Reshaping a minibinder against a bacterial thioesterase

Our target is a thioesterase from Gammaproteobacteria, or possibly one domain of it: MENLLQDFPVVTEIPVAWGEMDALQHVNNVVYFRYFETARIDYFRHIQLMEDIAITQIGPVLSETQCRYKIPVTFPDTLLVGSRVSDVQADRFSMEYQVVSKKLGKVTTTGSATVVMFDFKNGTKAKLSERILDAIQTLQDLPS

Our starting design is a minibinder of 67 residues: NMLEAILEILQNLLDNVRRDPSIVDFISGVAFPLEDGYLAVDMEDGKVESAIRALRDAIREMERRLQ

Predicted starting complex, target first:
């Protein structure tokens, strides 16, 4: 199980709720985007992103997101959602997600997101700060 | 504090959408951590009225938490 998420510096544990099942008794496809969102927020906590946002009014907005469904997830289960940053550019970066089912011991789902830095005061795209870039690099260099 | 910062961000984003509605073609959503979870705002592509409503609802929720 640890090997399945070895390349992910942040792993978020999410219990599957019974109410997330669809008519086929599997986690509804749209729910996986909420799991990714939870993991993305957990990643942002690890780099203290909200502290910067509160000072600068420059913060992340979601531009695109994708999900690939390999194996259906069924209640009861607990998911380990790995998140990492890739493709860092001046004003944006990608996030990658990998979902592991504790019950199945397998990767069930993968996903990605495009995150763009936005200046909420001026309504324009903004550059990633050196502090945020350094925080991401430090987190990504830590042993899993 | 962090709740006040989030409220200000949401107010500014609402103002930006009103000034330049094309923003909704670009932003699919925003989310911010809270002590007991997070606040998320889903913004539908090409639906300015839906984005304005979602932002106003989020602002009301943040105002309630600040009481």
């Amino acid at each position: 199980m640890e090997n399945l998420l070895q390349d992910f510096p942040v792993v978020t544990e999410i219990p599957v709720a019974w109410g997330e099942m669809d008519a086929l008794q599997h986690v509804n496809n749209v729910v996986y985007f909420r799991y990714f969102e939870t993991a993305r927020i957990d990643y942002f906590r690890h780099i203290q992103l909200m502290e910067d946002i509160a000072i600068t009014q420059i913060g992340p907005v979601l531009s695109e997101t994708q999900c690939r469904y390999k194996i259906p997830v069924t209640f009861p289960d607990t998911l380990l959602v790995g998140s990492r940053v890739s493709d860092v550019q001046a004003d944006r970066f990608s996030m990658e997600y990998q979902v592991v089912s504790k019950k199945l011991g397998k990767v069930t789902t993968t996903g990605s997101a495009t995150v763009v830095m936005f200046d909420f005061k001026n309504g324009t795209k903004a550059k990633l700060s050196e502090r945020i870039l350094d925080a991401i690099q430090t987190l990504q260099d830590l042993p899993s | 504090n962090m709740l006040e910062a989030i409220l200000e961000i949401l107010q500014n984003l609402l103002d930006n959408v009103r000034r330049d509605p094309s923003i909704v073609d670009f932003i699919s959503g925003v989310a911010f951590p809270l002590e007991d979870g997070y606040l998320a705002v889903d913004m539908e592509d090409g639906k300015v009225e839906s984005a304005i409503r979602a932002l106003r609802d989020a602002i009301r929720e943040m105002e309630r938490r600040l009481q």

The site spans helices, strands and loops of the target. Its helices offer charged and polar residues, R34, E37 and T38, along with nonpolar I41, M50, I53 and A54. Its strands supply V61, L62, S63, V116, F118 and K125, and its loops add Q57 and F120. The binder lays its first helix across A54, Q57 and F120, pairs its first strand with the backbone of L62, and sets its second strand against E37, T38 and I41.

Every structure and binding outcome here is predicted by computation, and none is measured. At each step, a script makes one or more replacements in the best binder so far, which we call the parent sequence.

1. We begin with E8K, in the binder's first helix, where the glutamate rests against target Q57. Predicted affinity is lower, and the parent sequence stands. The lysine still touches Q57, so the contacts don't explain the loss. One possibility is that a positive charge here sits poorly near target K121.

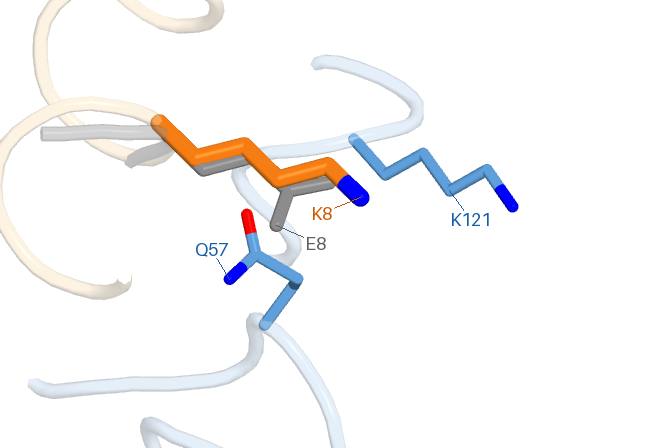
E8K beside target Q57 and K121, with the old side chain in gray, the new one in orange and the target's residues in blue. In every panel, a dashed line is a polar contact in that particular model; only those that persist from model to model count as bonds in the text.

2. Next is E8S+Y38R. Binder E8 touches target Q57, while Y38, on the second strand, hydrogen-bonds to target E37 and T38 and leans on I41. Predicted binding is about the same, so neither replacement is kept. The serine scarcely reaches Q57. The arginine forms a salt bridge with E37 and keeps the bond to T38, but lies near the positive charge of target R34. Attraction and repulsion may roughly cancel.

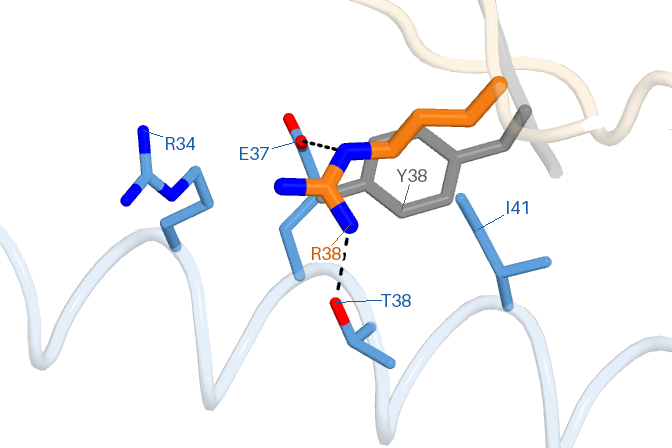
Y38R with target R34, E37, T38 and I41.

3. L13S changes a first-helix leucine that lies against target F120. The modelled interface deteriorates sharply. The serine hardly meets the ring, and other contacts go too: binder I9 leaves target I53, binder N12 leaves F120, and binder V30 leaves target V61. The leucine's nonpolar bulk probably both covers the ring and supports the packing around it.

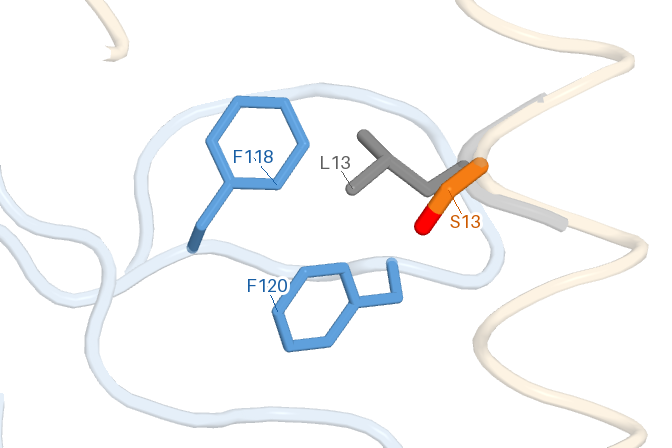
L13S near target F118 and F120.

4. With A40K we move to the second strand, where the alanine only grazes target E37. The result is weaker predicted binding. The lysine does make a salt bridge with E37, but binder S28 and G37 lose hydrogen bonds to target S63 and R45, and binder A31 comes off target I41. Accommodating the long side chain may shift the strands, costing more than the charge pair returns.

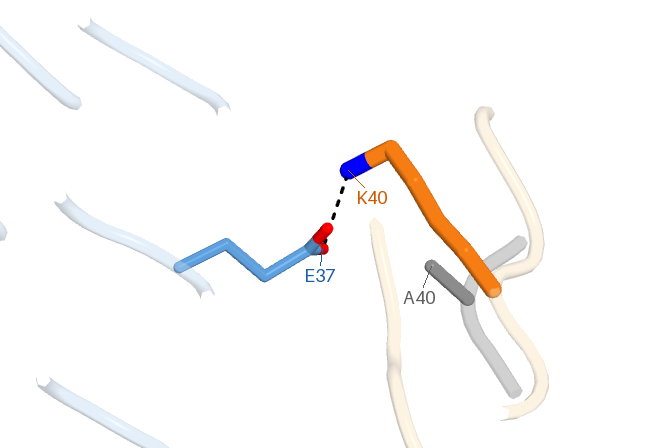
A40K opposite target E37.

5. I9L+N12R alters the first helix. Binder I9 touches target I53 and F120, and binder N12 hydrogen-bonds to Q57 while contacting F120 and K121. Predicted affinity hardly moves, and we keep the parent sequence. Both new residues retain the old partners and add packing against Q57. Binder F32 reaches F120 as binder V30 leaves it, which suggests an exchange of contacts with little net gain.

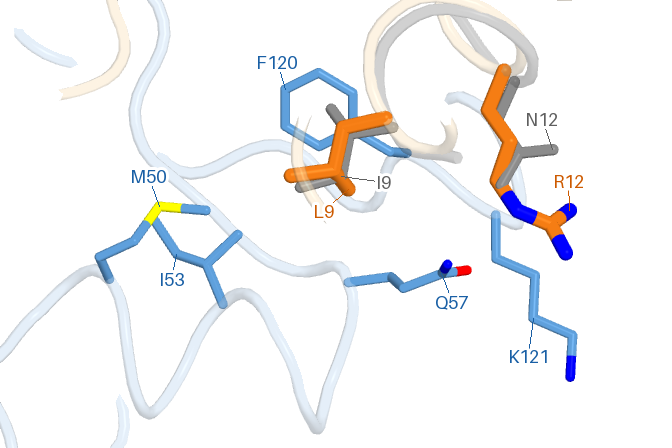
I9L+N12R among target M50, I53, Q57, F120 and K121.

6. Now take I9L alone, replacing the isoleucine that meets target I53 and F120. The modelled interface is about as good as before, and the replacement is set aside. Leucine keeps both partners and adds Q57, while binder F32 gains F120. In this background, either nonpolar shape seems to serve.

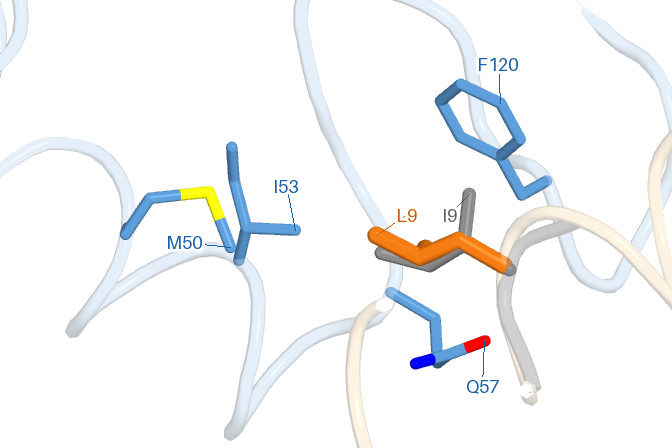
I9L with target M50, I53, Q57 and F120.

7. I9L+F26E combines that replacement, beside target I53 and F120, with one in the second helix, where the phenylalanine lies against target V61, V116, F118 and K125. Predicted binding is weaker. L9 again adds Q57, while E26 forms a salt bridge with K125 but gives up the ring's packing. Since I9L alone is neutral, F26E is the likely cause: a charge pair seems a poor trade for covering a nonpolar patch.

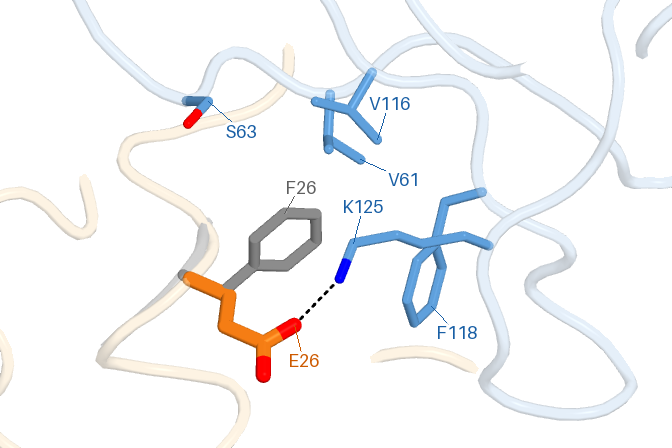
F26E with target V61, S63, V116, F118 and K125.

8. A5L+A31S replaces a first-helix alanine touching target A54 and a first-strand alanine touching target E37 and I41. Predicted affinity is higher, and this becomes the parent sequence. L5 stays against A54, and S31 hydrogen-bonds to E37, although some contacts lapse, including that of binder I6 with target M50. The leucine may bury more surface, and the small hydroxyl suits a carboxylate, but we cannot divide the credit between them.

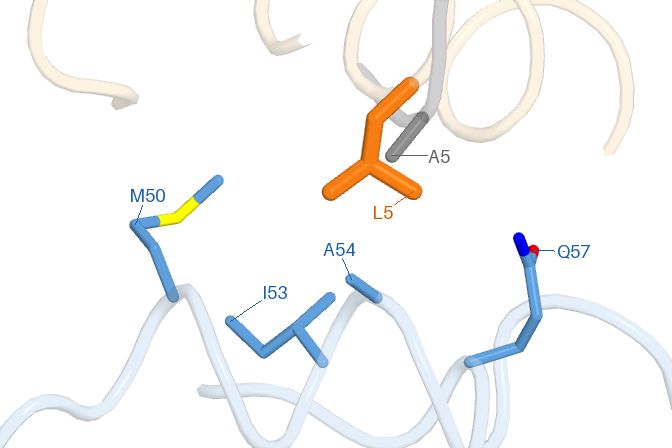
A5L near target M50, I53, A54 and Q57.

9. Consider G29Y+V30F, in the first strand. The glycine pairs backbone to backbone with target L62, and the valine touches target V61. Here predicted binding is much weaker. Y29 keeps the pairing and hydrogen-bonds to target E37, and F30 reaches both V61 and F120. However, binder F26 and S28 lose hydrogen bonds to target S63 and L62. The added bulk may distort the neighboring stretch of strand, though either ring could be responsible.

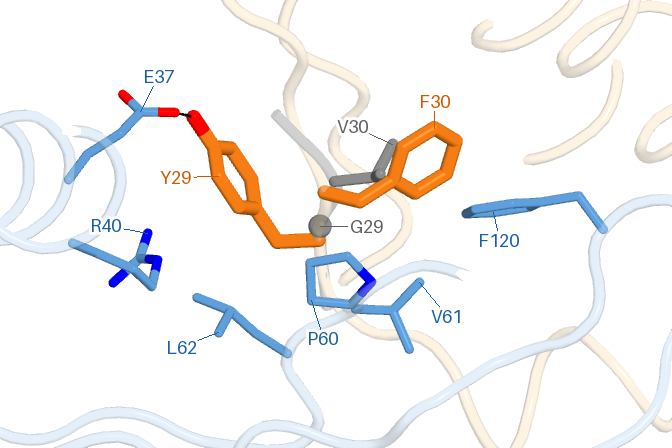
G29Y+V30F with target E37, R40, P60, V61, L62 and F120.

10. In N12W+I27Y, the asparagine being replaced bonds to target Q57 and touches F120, and the isoleucine, in the loop before the first strand, sits on target V61 and F118. Predicted affinity is far lower. The variant cannot be placed reliably on the target, so we have no new contacts to interpret. Crowding by one or both large rings is a plausible guess.

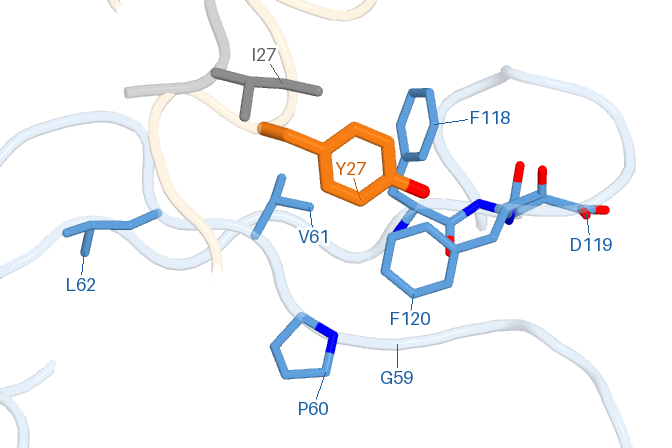
I27Y, with the variant laid onto the parent's pose, near target V61, L62, F118 and F120.

11. I9L returns, now in a parent sequence carrying L5 and S31, with the isoleucine still against target I53 and F120. The modelled interface improves, and L9 is carried forward. The leucine adds Q57, and binder F32 meets F120. These are the same gains as in step 6, so the contacts don't explain the different outcome. The intervening replacements may let the leucine fit more snugly.

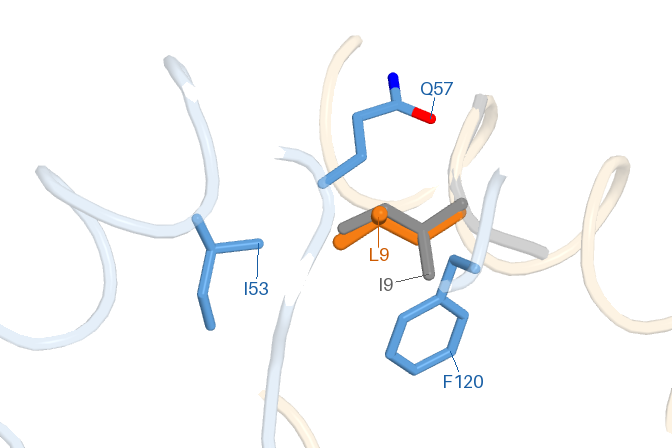
I9L beside target I53, Q57 and F120.

12. We turn to N16D+I27V. Binder N16, in the first helix, hydrogen-bonds to the backbone of target F120 and touches G123, while binder I27 contacts V61 and F118. Predicted binding is essentially unchanged, and the parent sequence stays. The aspartate retains only G123 and the valine only V61. Apparently the lost hydrogen bond and the lost packing are dispensable here.

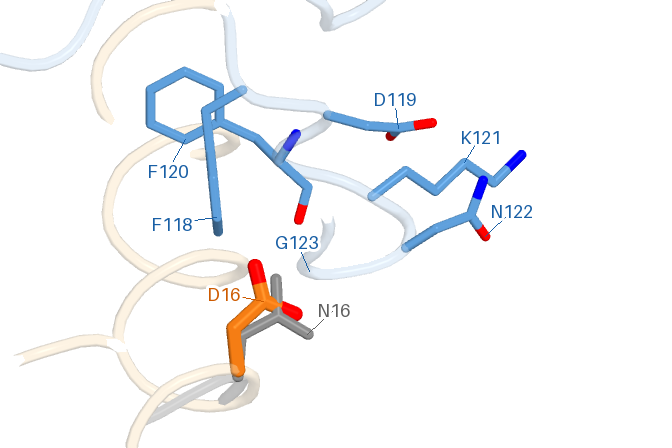
N16D alongside the target segment from F118 to G123.

13. E8P+R19W changes the first helix at E8, which now hydrogen-bonds to target Q57, and at R19, which just brushes target N122. There is a large deterioration in the modelled interface. Neither new residue holds a stable contact with the target, although binder L5 gains target M50. Proline lacks the backbone hydrogen that a helix uses, making it a natural suspect, but the tryptophan's effect is not tested separately.

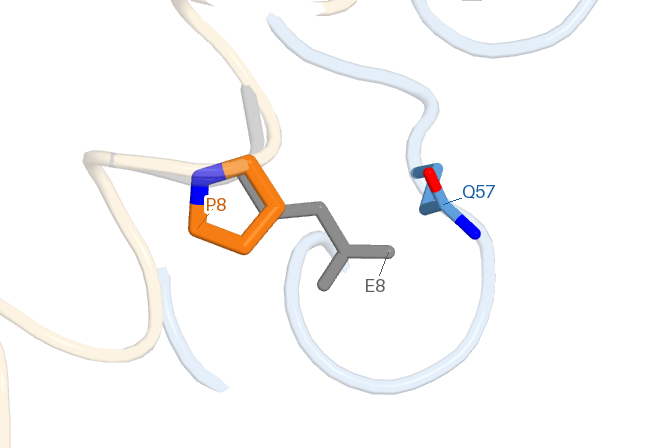
E8P near target Q57.

14. N16H replaces the asparagine that bonds to the backbone of target F120 and rests on G123. Predicted affinity stays about level, so we retain the asparagine. Histidine hydrogen-bonds to the backbone of target F120, K121 and G123 and also touches N122. Such bonds may do little more than replace those the loop would make with water.

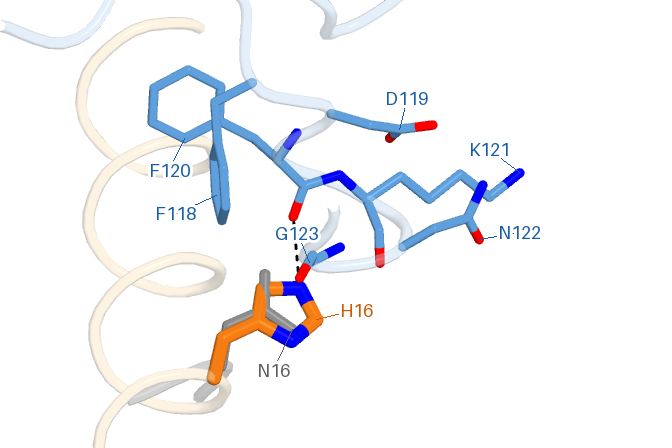
N16H with target F120, K121, N122 and G123.

15. Y38I+A40S takes us back to the second strand. The tyrosine now bonds to the backbone of target R34 and lies over E37, T38 and I41, while the alanine scarcely reaches E37. Predicted binding is stronger, and both replacements enter the parent sequence. I38 keeps the packing partners, S40 hydrogen-bonds to R34 and E37, and binder D42 gains a salt bridge with R34, though binder V30 loses target V61 and F120. Compact side chains may let this strand settle against the target helix in a way the lysine of step 4 does not. Neither replacement is tested alone.

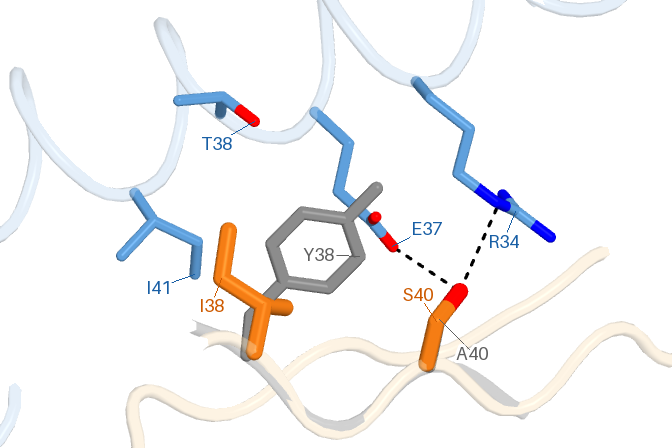
Y38I+A40S facing target R34, E37, T38 and I41.

16. I38V shortens the isoleucine that contacts target E37, T38 and I41. We see no real change in predicted affinity, and I38 remains. Valine loses T38 but holds E37 and I41, and binder V30 regains target V61. A smaller branched side chain seems sufficient for this spot.

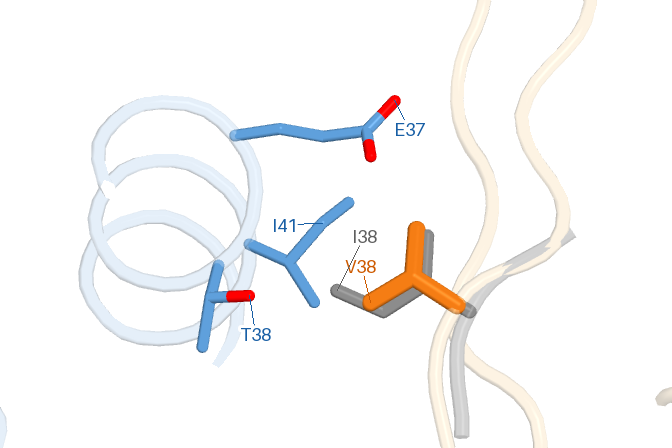
I38V with target E37, T38 and I41.

17. S28K concerns a first-strand serine whose backbone pairs with target L62 and whose side chain bonds to the backbone of L62 and S63. The modelled interface fares about the same, leaving the parent sequence in place. Lysine preserves the backbone pairing and lies against S63, while the hydroxyl's bonds disappear, as does the bridge from binder D42 to target R34. The backbone probably matters more than the side chain at this position.

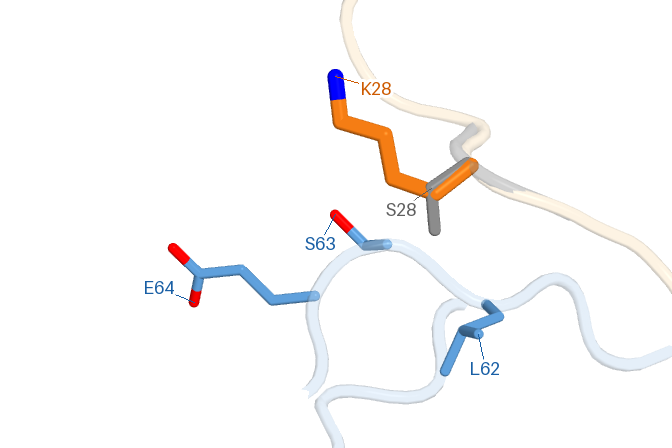
S28K along target L62, S63 and E64.

18. Now F26S+G29F. Binder F26 covers target V116, F118 and K125 and makes a backbone hydrogen bond to S63, and binder G29 pairs with L62. Predicted affinity is lower. The serine makes only glancing contact with S63. F29 keeps the pairing and packs against L62, but binder S28 loses its side-chain bond to L62, and binder D42 its bridge to target R34. Both replacements are suspects, since removing the ring at 26 echoes step 7 and adding one at 29 echoes step 9.

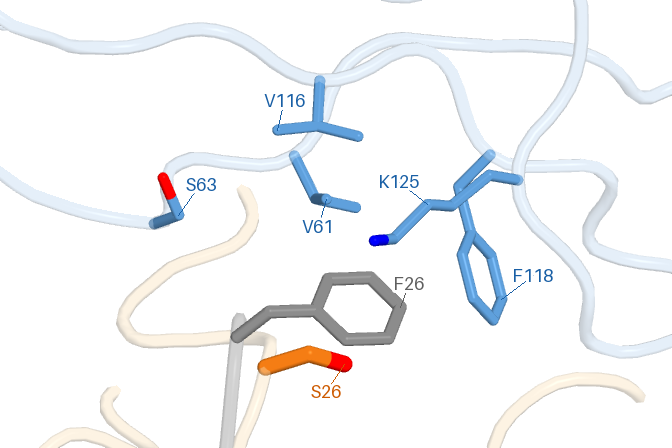
F26S with target V61, S63, V116, F118 and K125.

19. N16H comes up again, now alongside I38 and S40, with the asparagine still bonded to the backbone of target F120 and touching G123. Predicted binding is much as it was, and the replacement is not kept. Histidine again bonds to the backbone of target F120, K121 and G123. In both backgrounds, extra polar contacts with this segment seem to bring little.

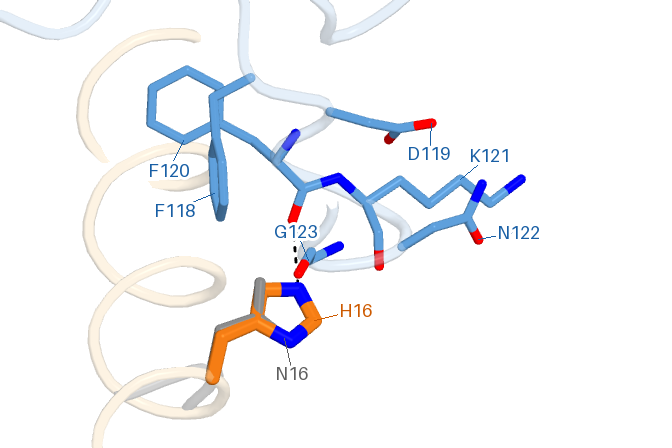
N16H beside target residues F118 through G123.

The best design overall comes from step 15 and carries A5L+I9L+A31S+Y38I+A40S. Its predicted binding is far stronger than that of the starting design, and its interface is modelled with confidence.

Here is its sequence: NMLELILELLQNLLDNVRRDPSIVDFISGVSFPLEDGILSVDMEDGKVESAIRALRDAIREMERRLQ

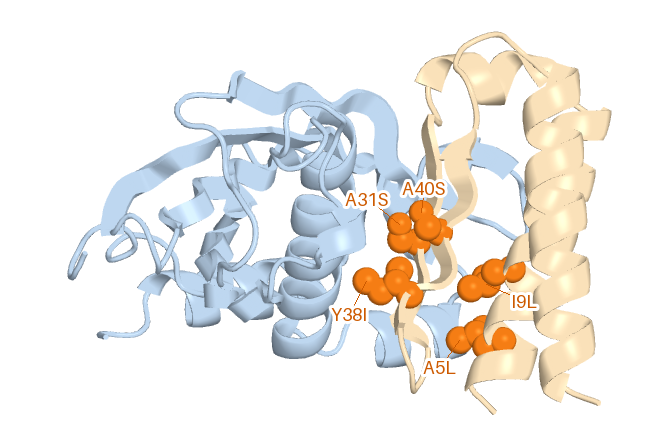
The whole final complex, with the target in pale blue, the binder in pale orange and the side chains that differ from the start as orange spheres.

So what does this target want from a binder? The predictions favor nonpolar cover around target V116, F118 and F120, supplied by binder L9, L13, F26, I27 and F32. The evidence is clearest for leucine at 13 and phenylalanine at 26. Leucine at 5 lies against target A54 and arrives as part of a favorable pair, and leucine at 9 helps only once that pair is present.

The predictions also favor an undisturbed backbone pairing of binder positions 28 and 29 with target L62, with glycine at 29 and some freedom at 28. Facing target R34, E37 and I41, they favor a combination of small hydrogen-bonding serines at binder positions 31 and 40 and a branched nonpolar residue at 38, with binder D42 in reach of R34.

In the binder, they argue against serine at 13, polar replacements at 26, and lysine at 8 or 40. Proline at 8 and large rings at 12, 19, 27, 29 or 30 also call for caution, though these are seen only in paired replacements. Extra hydrogen bonds from position 16 bring no clear predicted gain, and new salt bridges are not favored when they come at the expense of existing packing.